The target is a bacterial 3'-5' exonuclease domain-containing protein.

Target sequence: MNIVYFDLETQNTFDDVGGRNHIADLKLACGVTWSTDRNDFAVYWEKDATALIAELKSADRVIGFNNINFDYEVLRPYAPAENFRALRTTDMLADIFRTLGFRLSLDSLAKACLGAAKTADGLQSVAWFRAGELDKVAEYCKSDVDITRRVYEFGRDNGFVHYYSKLGSKLKVQVNWK

Starting minibinder sequence: QGRRLFRRLLRRMSRRQRRRLERRLRRYGPKNMREALDVAYDFYFTNEDDFSPAIRDIFEAMVRYRRQ

The predicted pose of the binder on its target:
């Protein structure tokens, strides 16, 4: 079974494109996958968007965080005829939201499950892209894919993931990722 | 103490608010009162419902209780 962990970075922010209703205008800066069959990363730039989408289509499962409502919408202009709903997606945010009724960030899950902290955010990634610092964009995206994989594996192995409540308790939310 | 705060909260909520909180608690499955209070506070913080000042005061008391 080939599992593909996936995340992307955008060229623009929501402020740049006029709000959250304009995801398709954000444009792909960098997409990164980690494939269990390859046991390695692959980095895709905007010109490689068709190859990225082909890898996602070939996967037995695509693992990500908010893919359905964000990442696939960023990709849609590069393949307008593609049916992204046919991808075999596990969207960790969608699964967690179904149980909790509210959204959590990947950073908050990483802290609670792994003791890991992210050192940058999407705004920093856009700034690096615009400065031509593409190595930093790719490394940041690889870091997010690695965190995505580790949180998924934690949930798969334990049957739950951790998060911190607003009052500071370390809580569990059940996931079914086996 | 925590149990009393939780009972006060449920009595002050509308039937609709109580039903929604109880559903959230069932989905979560808290194992003790501490978890139940944390889930209830997250419900309050993330919910779009307009809560009365009396309910707001109970949630503030929960914060104080939980931080001791």
């Amino acid at each position: 079974m080939n599992i593909v962990y996936f995340d992307l970075e955008t060229q623009n922010t929501f402020d740049d494109v006029g709000g959250r209703n304009h995801i398709a205008d954000l444009k792909l800066a960098c997409g990164v996958t980690w494939s269990t069959d390859r046991n390695d990363f692959a980095v895709y730039w905007e010109k490689d968007a068709t190859a990225l989408i082909a890898e996602l289509k070939s996967a037995d499962r695509v693992i990500g965080f908010n893919n359905i409502n964000f990442d696939y919408e960023v990709l849609r202009p590069y393949a307008p005829a593609e049916n992204f709903r046919a991808l075999r997606t596990t969207d960790m945010l969608a699964d967690i939201f179904r149980t909790l009724g509210f959204r959590l960030s990947l950073d908050s899950l990483a802290k609670a499950c792994l003791g890991a902290a992210k050192t940058a955010d999407g705004l920093q990634s856009v700034a690096w892209f615009r400065a031509g610092e593409l190595d930093k964009v790719a490394e940041y995206c690889k870091s997010d894919v690695d965190i995505t994989r580790r949180v998924y594996e934690f949930g798969r192995d334990n049957g739950f993931v951790h998060y911190y409540s607003k009052l500071g308790s370390k809580l569990k939310v059940q996931v079914n990722w086996k | 103490q925590g149990r009393r705060l939780f009972r006060r909260l449920l009595r002050r909520m509308s039937r609709r608010q109580r039903r929604r909180l109880e559903r959230r608690l069932r989905r979560y499955g808290p194992k003790n009162m501490r978890e139940a209070l944390d889930v209830a506070y997250d419900f309050y913080f993330t919910n779009e419902d307009d809560f009365s000042p009396a309910i707001r005061d109970i949630f503030e008391a929960m914060v104080r209780y939980r931080r001791q």

All the structures and binding outcomes described here came from computation, and none was measured.

## Mutant 1

Arg27→Leu + Tyr28→Phe + Asp42→Ala was expected to reduce affinity, so the starting design remained the template. There, binder Arg27 lay against target Thr99, while binder Tyr28 and Asp42 hydrogen-bonded to the target backbone at Lys172 and Lys166, respectively. The mutant could not be placed reliably. Removing polar groups may have cost those bonds, but no single change could be blamed.

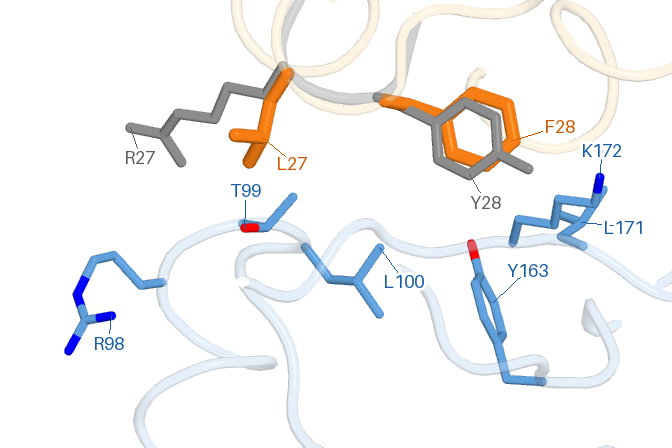
Tyr28→Phe and Arg27→Leu, overlaid on the template's pose near target Thr99, Tyr163 and Lys172, with old side chains gray, new ones orange and target residues blue. Here and below, any dashes link polar atoms that lie close in one sampled model; the description keeps to bonds found in a majority of the models.

## Mutant 2

Arg24→Asn + Tyr28→His + Thr46→Asn was expected to enhance affinity and became the template. In binder helix 2, Asn24 preserved the hydrogen bond to the backbone of target Leu100, while His28 added one to target Tyr163. In helix 3, Asn46 stayed against target Phe102, and its unchanged neighbour Asn47 gained a bond to the backbone of target Gly101. The added hydrogen bonds plausibly helped, though the credit belonged to the changes as a group.

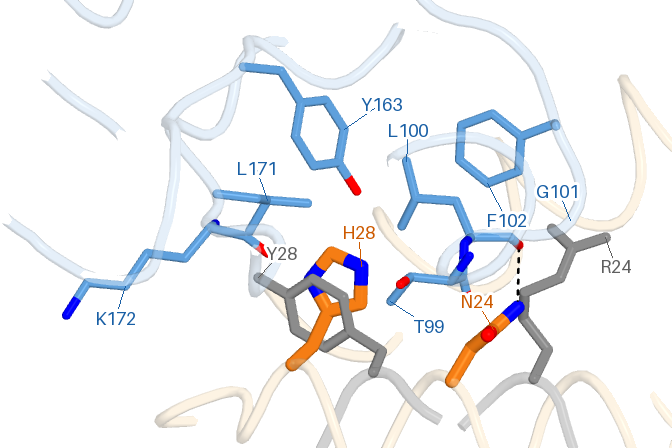
Tyr28→His and Arg24→Asn beside target Leu100, Tyr163 and Leu171.

## Mutant 3

With Glu35→Gln, the design was expected to be a weaker binder, and the change was dropped. Both side chains reached from helix 3 to target Leu171, so the contacts did not explain the result. Glutamine has nearly the shape of glutamate without its charge, which may have mattered near a lysine-rich stretch of the target.

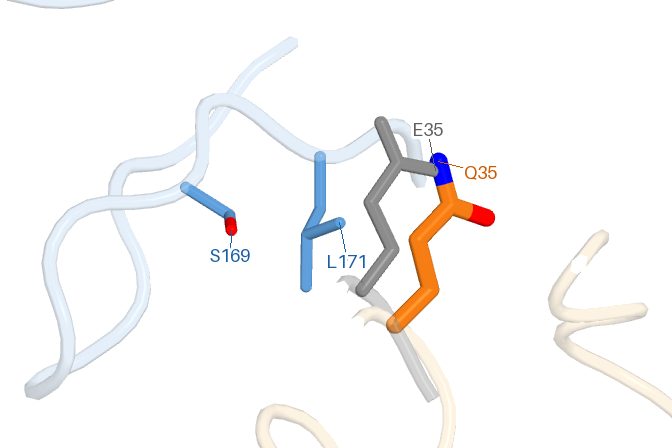
Glu35→Gln with target Ser169 and Leu171.

## Mutant 4

Asp42→Tyr + Asn47→Gly was expected to reduce affinity sharply, leaving the template as it was. Binder Asp42 had nestled among target Phe102, Ser165 and Lys166, and binder Asn47 had bonded to the backbone of target Gly101. No dependable arrangement emerged for the mutant. Tyrosine may have crowded the aspartate's site, while glycine removed a polar side chain and could have loosened helix 3.

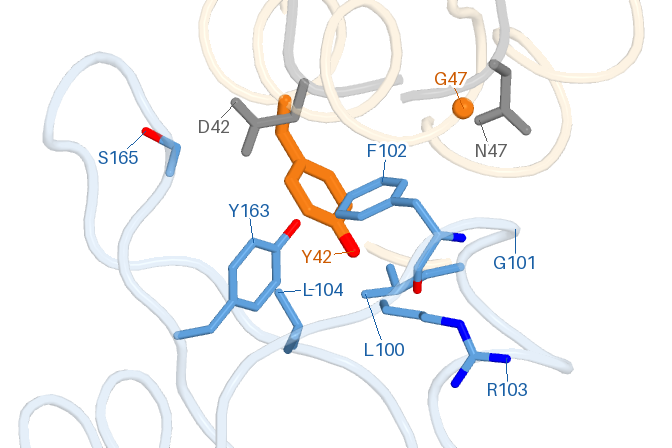
Asp42→Tyr and Asn47→Gly, overlaid on the template's pose near target Gly101, Phe102 and Ser165.

## Mutant 5

Val39→Ala + Arg66→Asn was expected to give a much weaker binder and was set aside. In the template, Val39 on helix 3 only grazed target Leu171, and Arg66 on helix 4 hydrogen-bonded to target Ser169. The mutant's placement was uncertain. Asparagine may have been too short to span that gap, or alanine may have left a hollow in the packing.

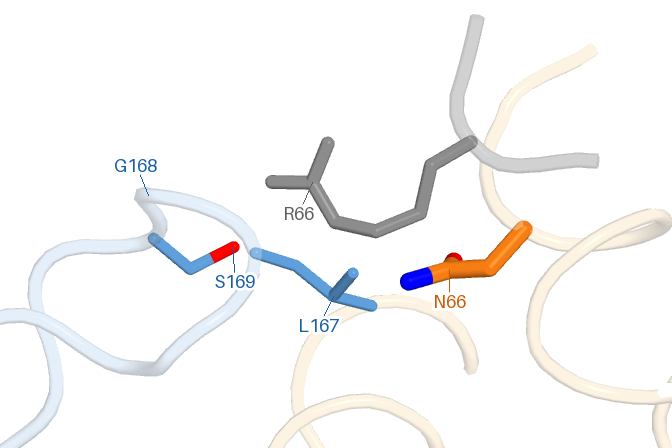
Arg66→Asn near target Leu167, Gly168 and Ser169.

## Mutant 6

The mutant carrying Arg27→Ala + Gly29→Glu was expected to be a stronger binder, and both changes were carried forward. Binder position 27 gave up its contact with target Thr99 and formed a backbone-to-backbone hydrogen bond with target Gln174. In the adjoining loop, Glu29 also bonded to Gln174, where glycine had made no lasting contact.

Binder His28 lost its bond to the backbone of target Lys172, but the new attachment apparently outweighed this. Since alanine bonded through its main chain, any benefit probably came from letting the end of helix 2 settle differently.

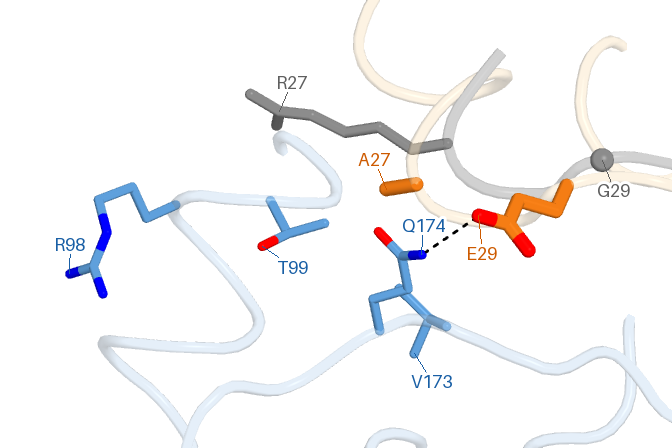
Arg27→Ala and Gly29→Glu with target Thr99 and Gln174.

## Mutant 7

Arg20→Tyr + His28→Lys + Glu35→Gln was expected to reduce affinity greatly and was not kept. Binder Arg20 had bonded to the backbone of target Gly101, His28 to target Tyr163, and Glu35 had rested on target Leu171. The mutant had no trustworthy bound structure. Glu35→Gln had already been unfavourable alone, and a flexible lysine probably substituted poorly for histidine's flat, hydrogen-bonding ring.

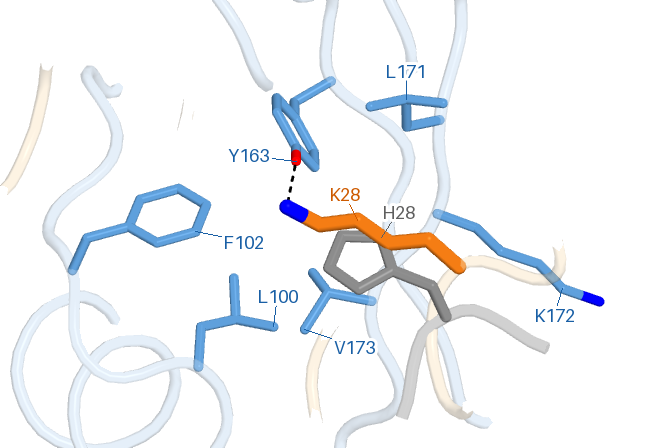
His28→Lys among target Tyr163, Leu171 and Val173.

## Mutant 8

Asn24→Trp was expected to make a far weaker binder, so asparagine stayed. From helix 2, it had touched target Leu100 and hydrogen-bonded to its backbone. The tryptophan mutant could not be positioned with confidence. Long but flexible arginine had made the same contacts in the starting design, suggesting that the trouble lay in the rigid bulk or bonding geometry of the indole ring.

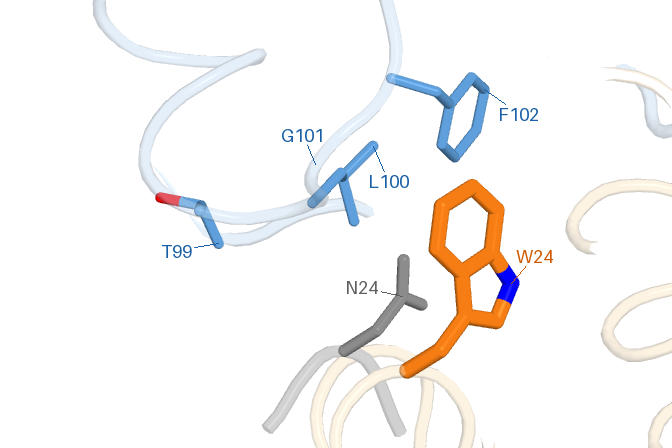
Asn24→Trp beside target Thr99, Leu100 and Gly101.

## Mutant 9

Asp42→Arg was expected to reduce affinity severely and was discarded. The binder's aspartate had sat against target Phe102 and Ser165 while bonding to the backbone of target Lys166. Although the new contacts were unresolved, arginine would have put a long, positive hydrogen-bond donor beside that lysine, in a site that seemed to suit an acceptor.

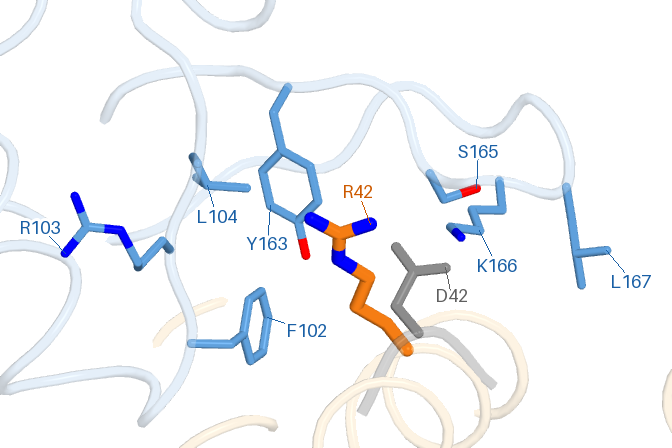
Asp42→Arg near target Phe102, Ser165 and Lys166.

## Mutant 10

After Arg26→Gln + Tyr41→Phe, the design was expected to be a much weaker binder, and the template stood. Binder position 26 skimmed target Gln174 either way. Tyr41, however, had lain against target Lys166 and Leu167, whereas Phe41 held no consistent contact. Binder Asp38 also lost its packing and backbone bond with target Ser169, although binder Phe59 gained contact with Leu167. The tyrosine hydroxyl may have helped seat helix 3, but that change was not tested alone.

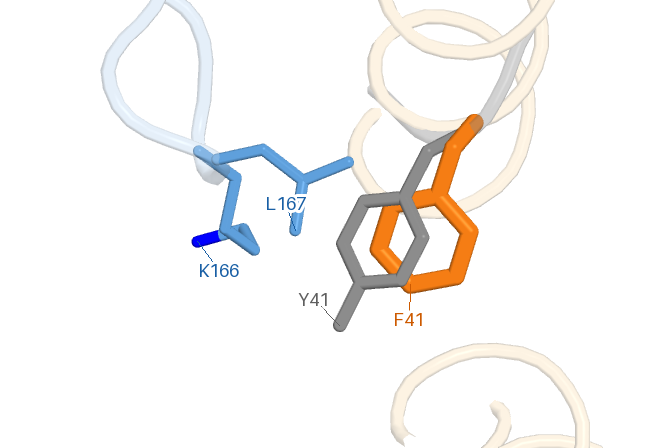
Tyr41→Phe with target Lys166 and Leu167.

## Mutant 11

Asp38→Lys + Asp42→Gln + Arg66→Met was expected to reduce affinity drastically and went no further. All three binder residues had hydrogen-bonded to one target segment: Asp38 to Ser165 and Ser169, Asp42 to the Lys166 backbone, and Arg66 to Ser169 and the Leu167 backbone. No convincing complex was obtained, plausibly because so much of this polar network was altered at once.

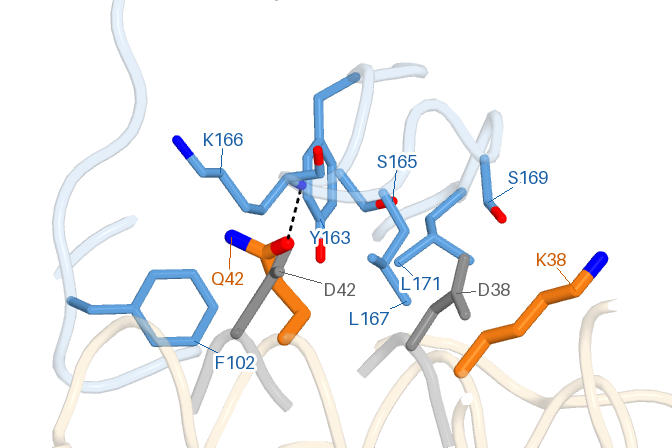
Asp42→Gln and Asp38→Lys facing target Ser165, Lys166 and Ser169.

## Mutant 12

Arg20→Lys + Arg26→Ser + Phe43→Tyr was expected to leave affinity about the same and was not adopted. Binder position 20 lost its bond to the backbone of target Gly101, position 43 lost faint contact with target Leu100 and Phe102, and position 26 still brushed target Gln174. Binder Val63 meanwhile met target Leu167. Either the lost contacts mattered little or gains offset them.

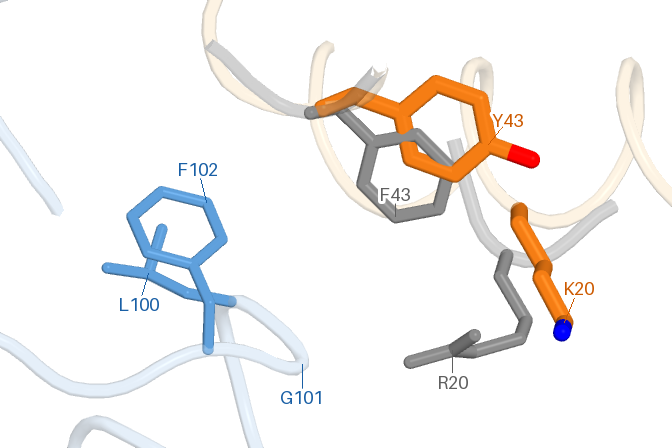
Phe43→Tyr and Arg20→Lys near target Leu100, Gly101 and Phe102.

## Mutant 13

Asp42→Glu was expected to enhance affinity, and this mutant became the template. Glutamate kept the bond to the backbone of target Lys166 and added a salt bridge to its side chain, while trading contact with target Phe102 for Tyr163. One extra methylene apparently let the carboxylate reach both parts of the lysine. Elsewhere, binder Val63 gained contact with target Leu167, and binder Glu29 lost its bond to target Gln174.

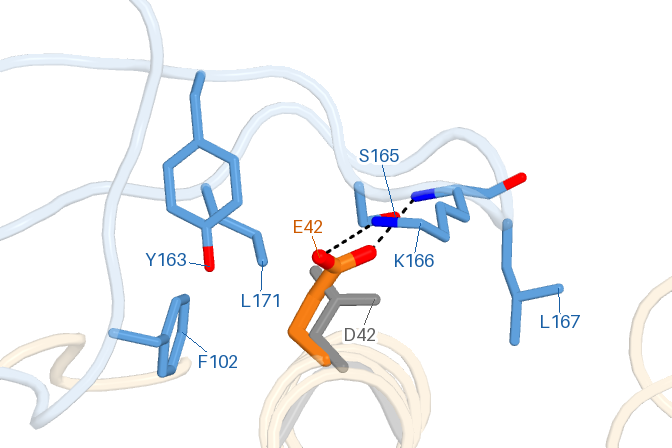
Asp42→Glu among target Phe102, Tyr163, Ser165 and Lys166.

## Mutant 14

With Ala27→Arg + Glu35→Ser, a far weaker binder was expected, and neither change was retained. Binder Arg27 returned to target Thr99, and the main-chain bond with target Gln174 disappeared. Binder Ser35 scarcely reached target Ser169 and Leu171, where glutamate had leaned on the leucine. Both losses could have contributed.

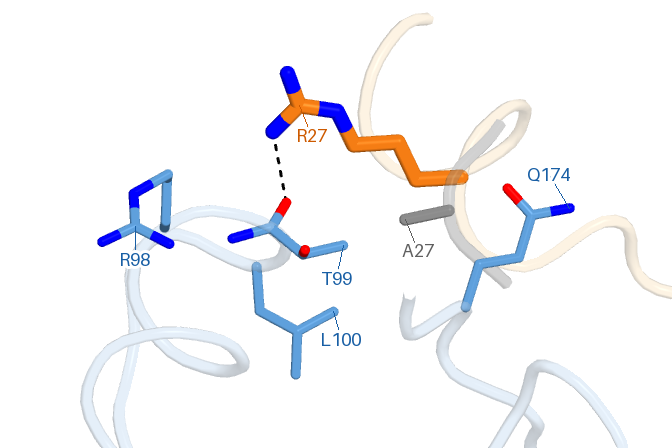
Ala27→Arg with target Thr99 and Gln174.

## Mutant 15

Arg23→Glu + Ala27→Pro + Glu42→Ser was expected to reduce affinity steeply, so the template was unchanged. Binder Arg23 had only skirted target Arg98 and Thr99, but Ala27 and Glu42 had bonded to target Gln174 and Lys166, respectively. How the mutant would sit was unclear. Proline lacks a backbone NH and may have distorted helix 2, while short, neutral serine could not supply the salt bridge.

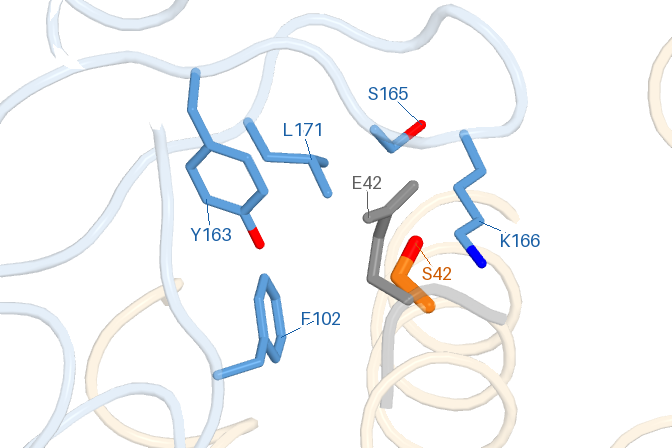
Glu42→Ser near target Tyr163, Ser165 and Lys166.

## Mutant 16

Lys31→Glu + Arg67→Leu was expected to yield a stronger binder and became the template. Neither original residue had engaged the target consistently. Now Glu31, in the binder's loop, formed a salt bridge with target Lys172, and Leu67 on helix 4 lightly touched target Leu167. Binder Asp38 also gained contact with target Leu171. The charge reversal seemed the likelier contributor, although the two changes were not separated.

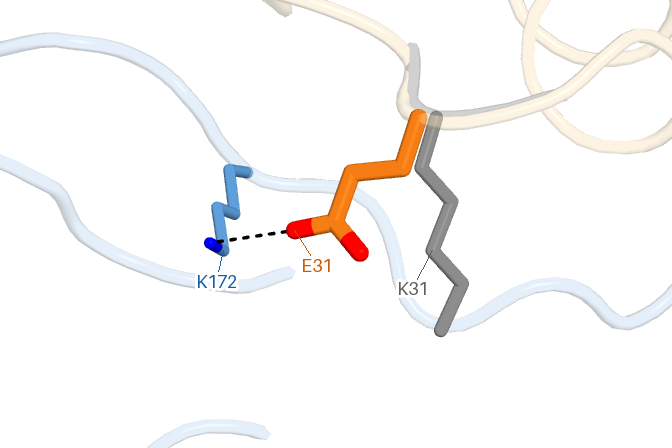
Lys31→Glu beside target Lys172.

## Mutant 17

Tyr41→Ala was expected to reduce affinity, so tyrosine was kept. Alanine still touched target Leu167 but no longer reached Lys166. Binder Phe45 picked up contact with Leu167, while binder Glu35 and Asp38 lost packing against target Leu171 and Ser165, respectively. Removing the ring therefore seemed to disturb the fit further along helix 3.

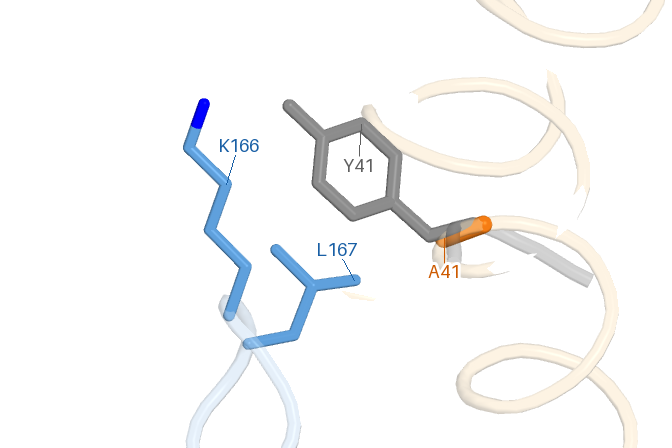
Tyr41→Ala with target Lys166 and Leu167.

## Mutant 18

Gln1→Met was expected to make essentially no difference to affinity and was not carried forward. Neither residue at the binder's N-terminus made lasting contact with the target, consistent with a position outside the interface.

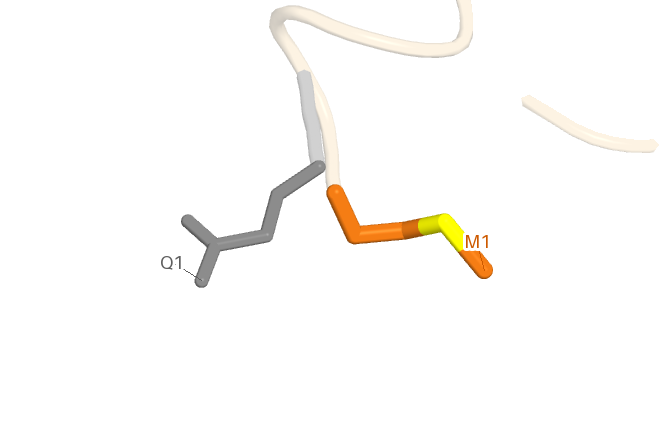
Gln1→Met, with no target residue close enough to be drawn.

## What the target wants

The best design overall was mutant 16, which was expected to be a far stronger binder than the start and had a confidently modelled interface. It carried Arg24→Asn + Arg27→Ala + Tyr28→His + Gly29→Glu + Lys31→Glu + Asp42→Glu + Thr46→Asn + Arg67→Leu.

Final sequence: QGRRLFRRLLRRMSRRQRRRLERNLRAHEPENMREALDVAYEFYFNNEDDFSPAIRDIFEAMVRYRLQ

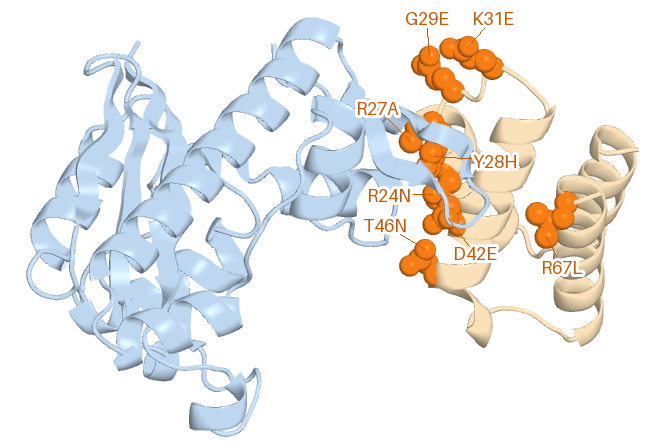
The whole final complex, with the target pale blue, the binder pale orange and side chains that differ from the start as orange spheres.

The predictions favoured an acidic binder face against the target segment from Tyr163 to Gln174. Single changes gave the firmest evidence: glutamate at binder position 42 to pair with target Lys166, glutamate at 35 beside target Leu171, and tyrosine at 41 across target Lys166 and Leu167. At binder position 24, small, polar asparagine was strongly preferred to tryptophan beside the backbone of target Leu100.

Combined changes gave more tentative support to histidine at binder position 28 for target Tyr163, alanine at 27 and glutamate at 29 near target Gln174, and glutamate at 31 for target Lys172. They also favoured keeping binder Asp38 and Arg66 as hydrogen-bond partners for target Ser169.

The predictions argued against a positive charge at binder position 42, rigid bulk at 24, neutralizing Glu35 and trimming Tyr41. Overall, they favoured side chains with the charge and reach to meet the target's lysines while preserving hydrogen bonds to its exposed backbone.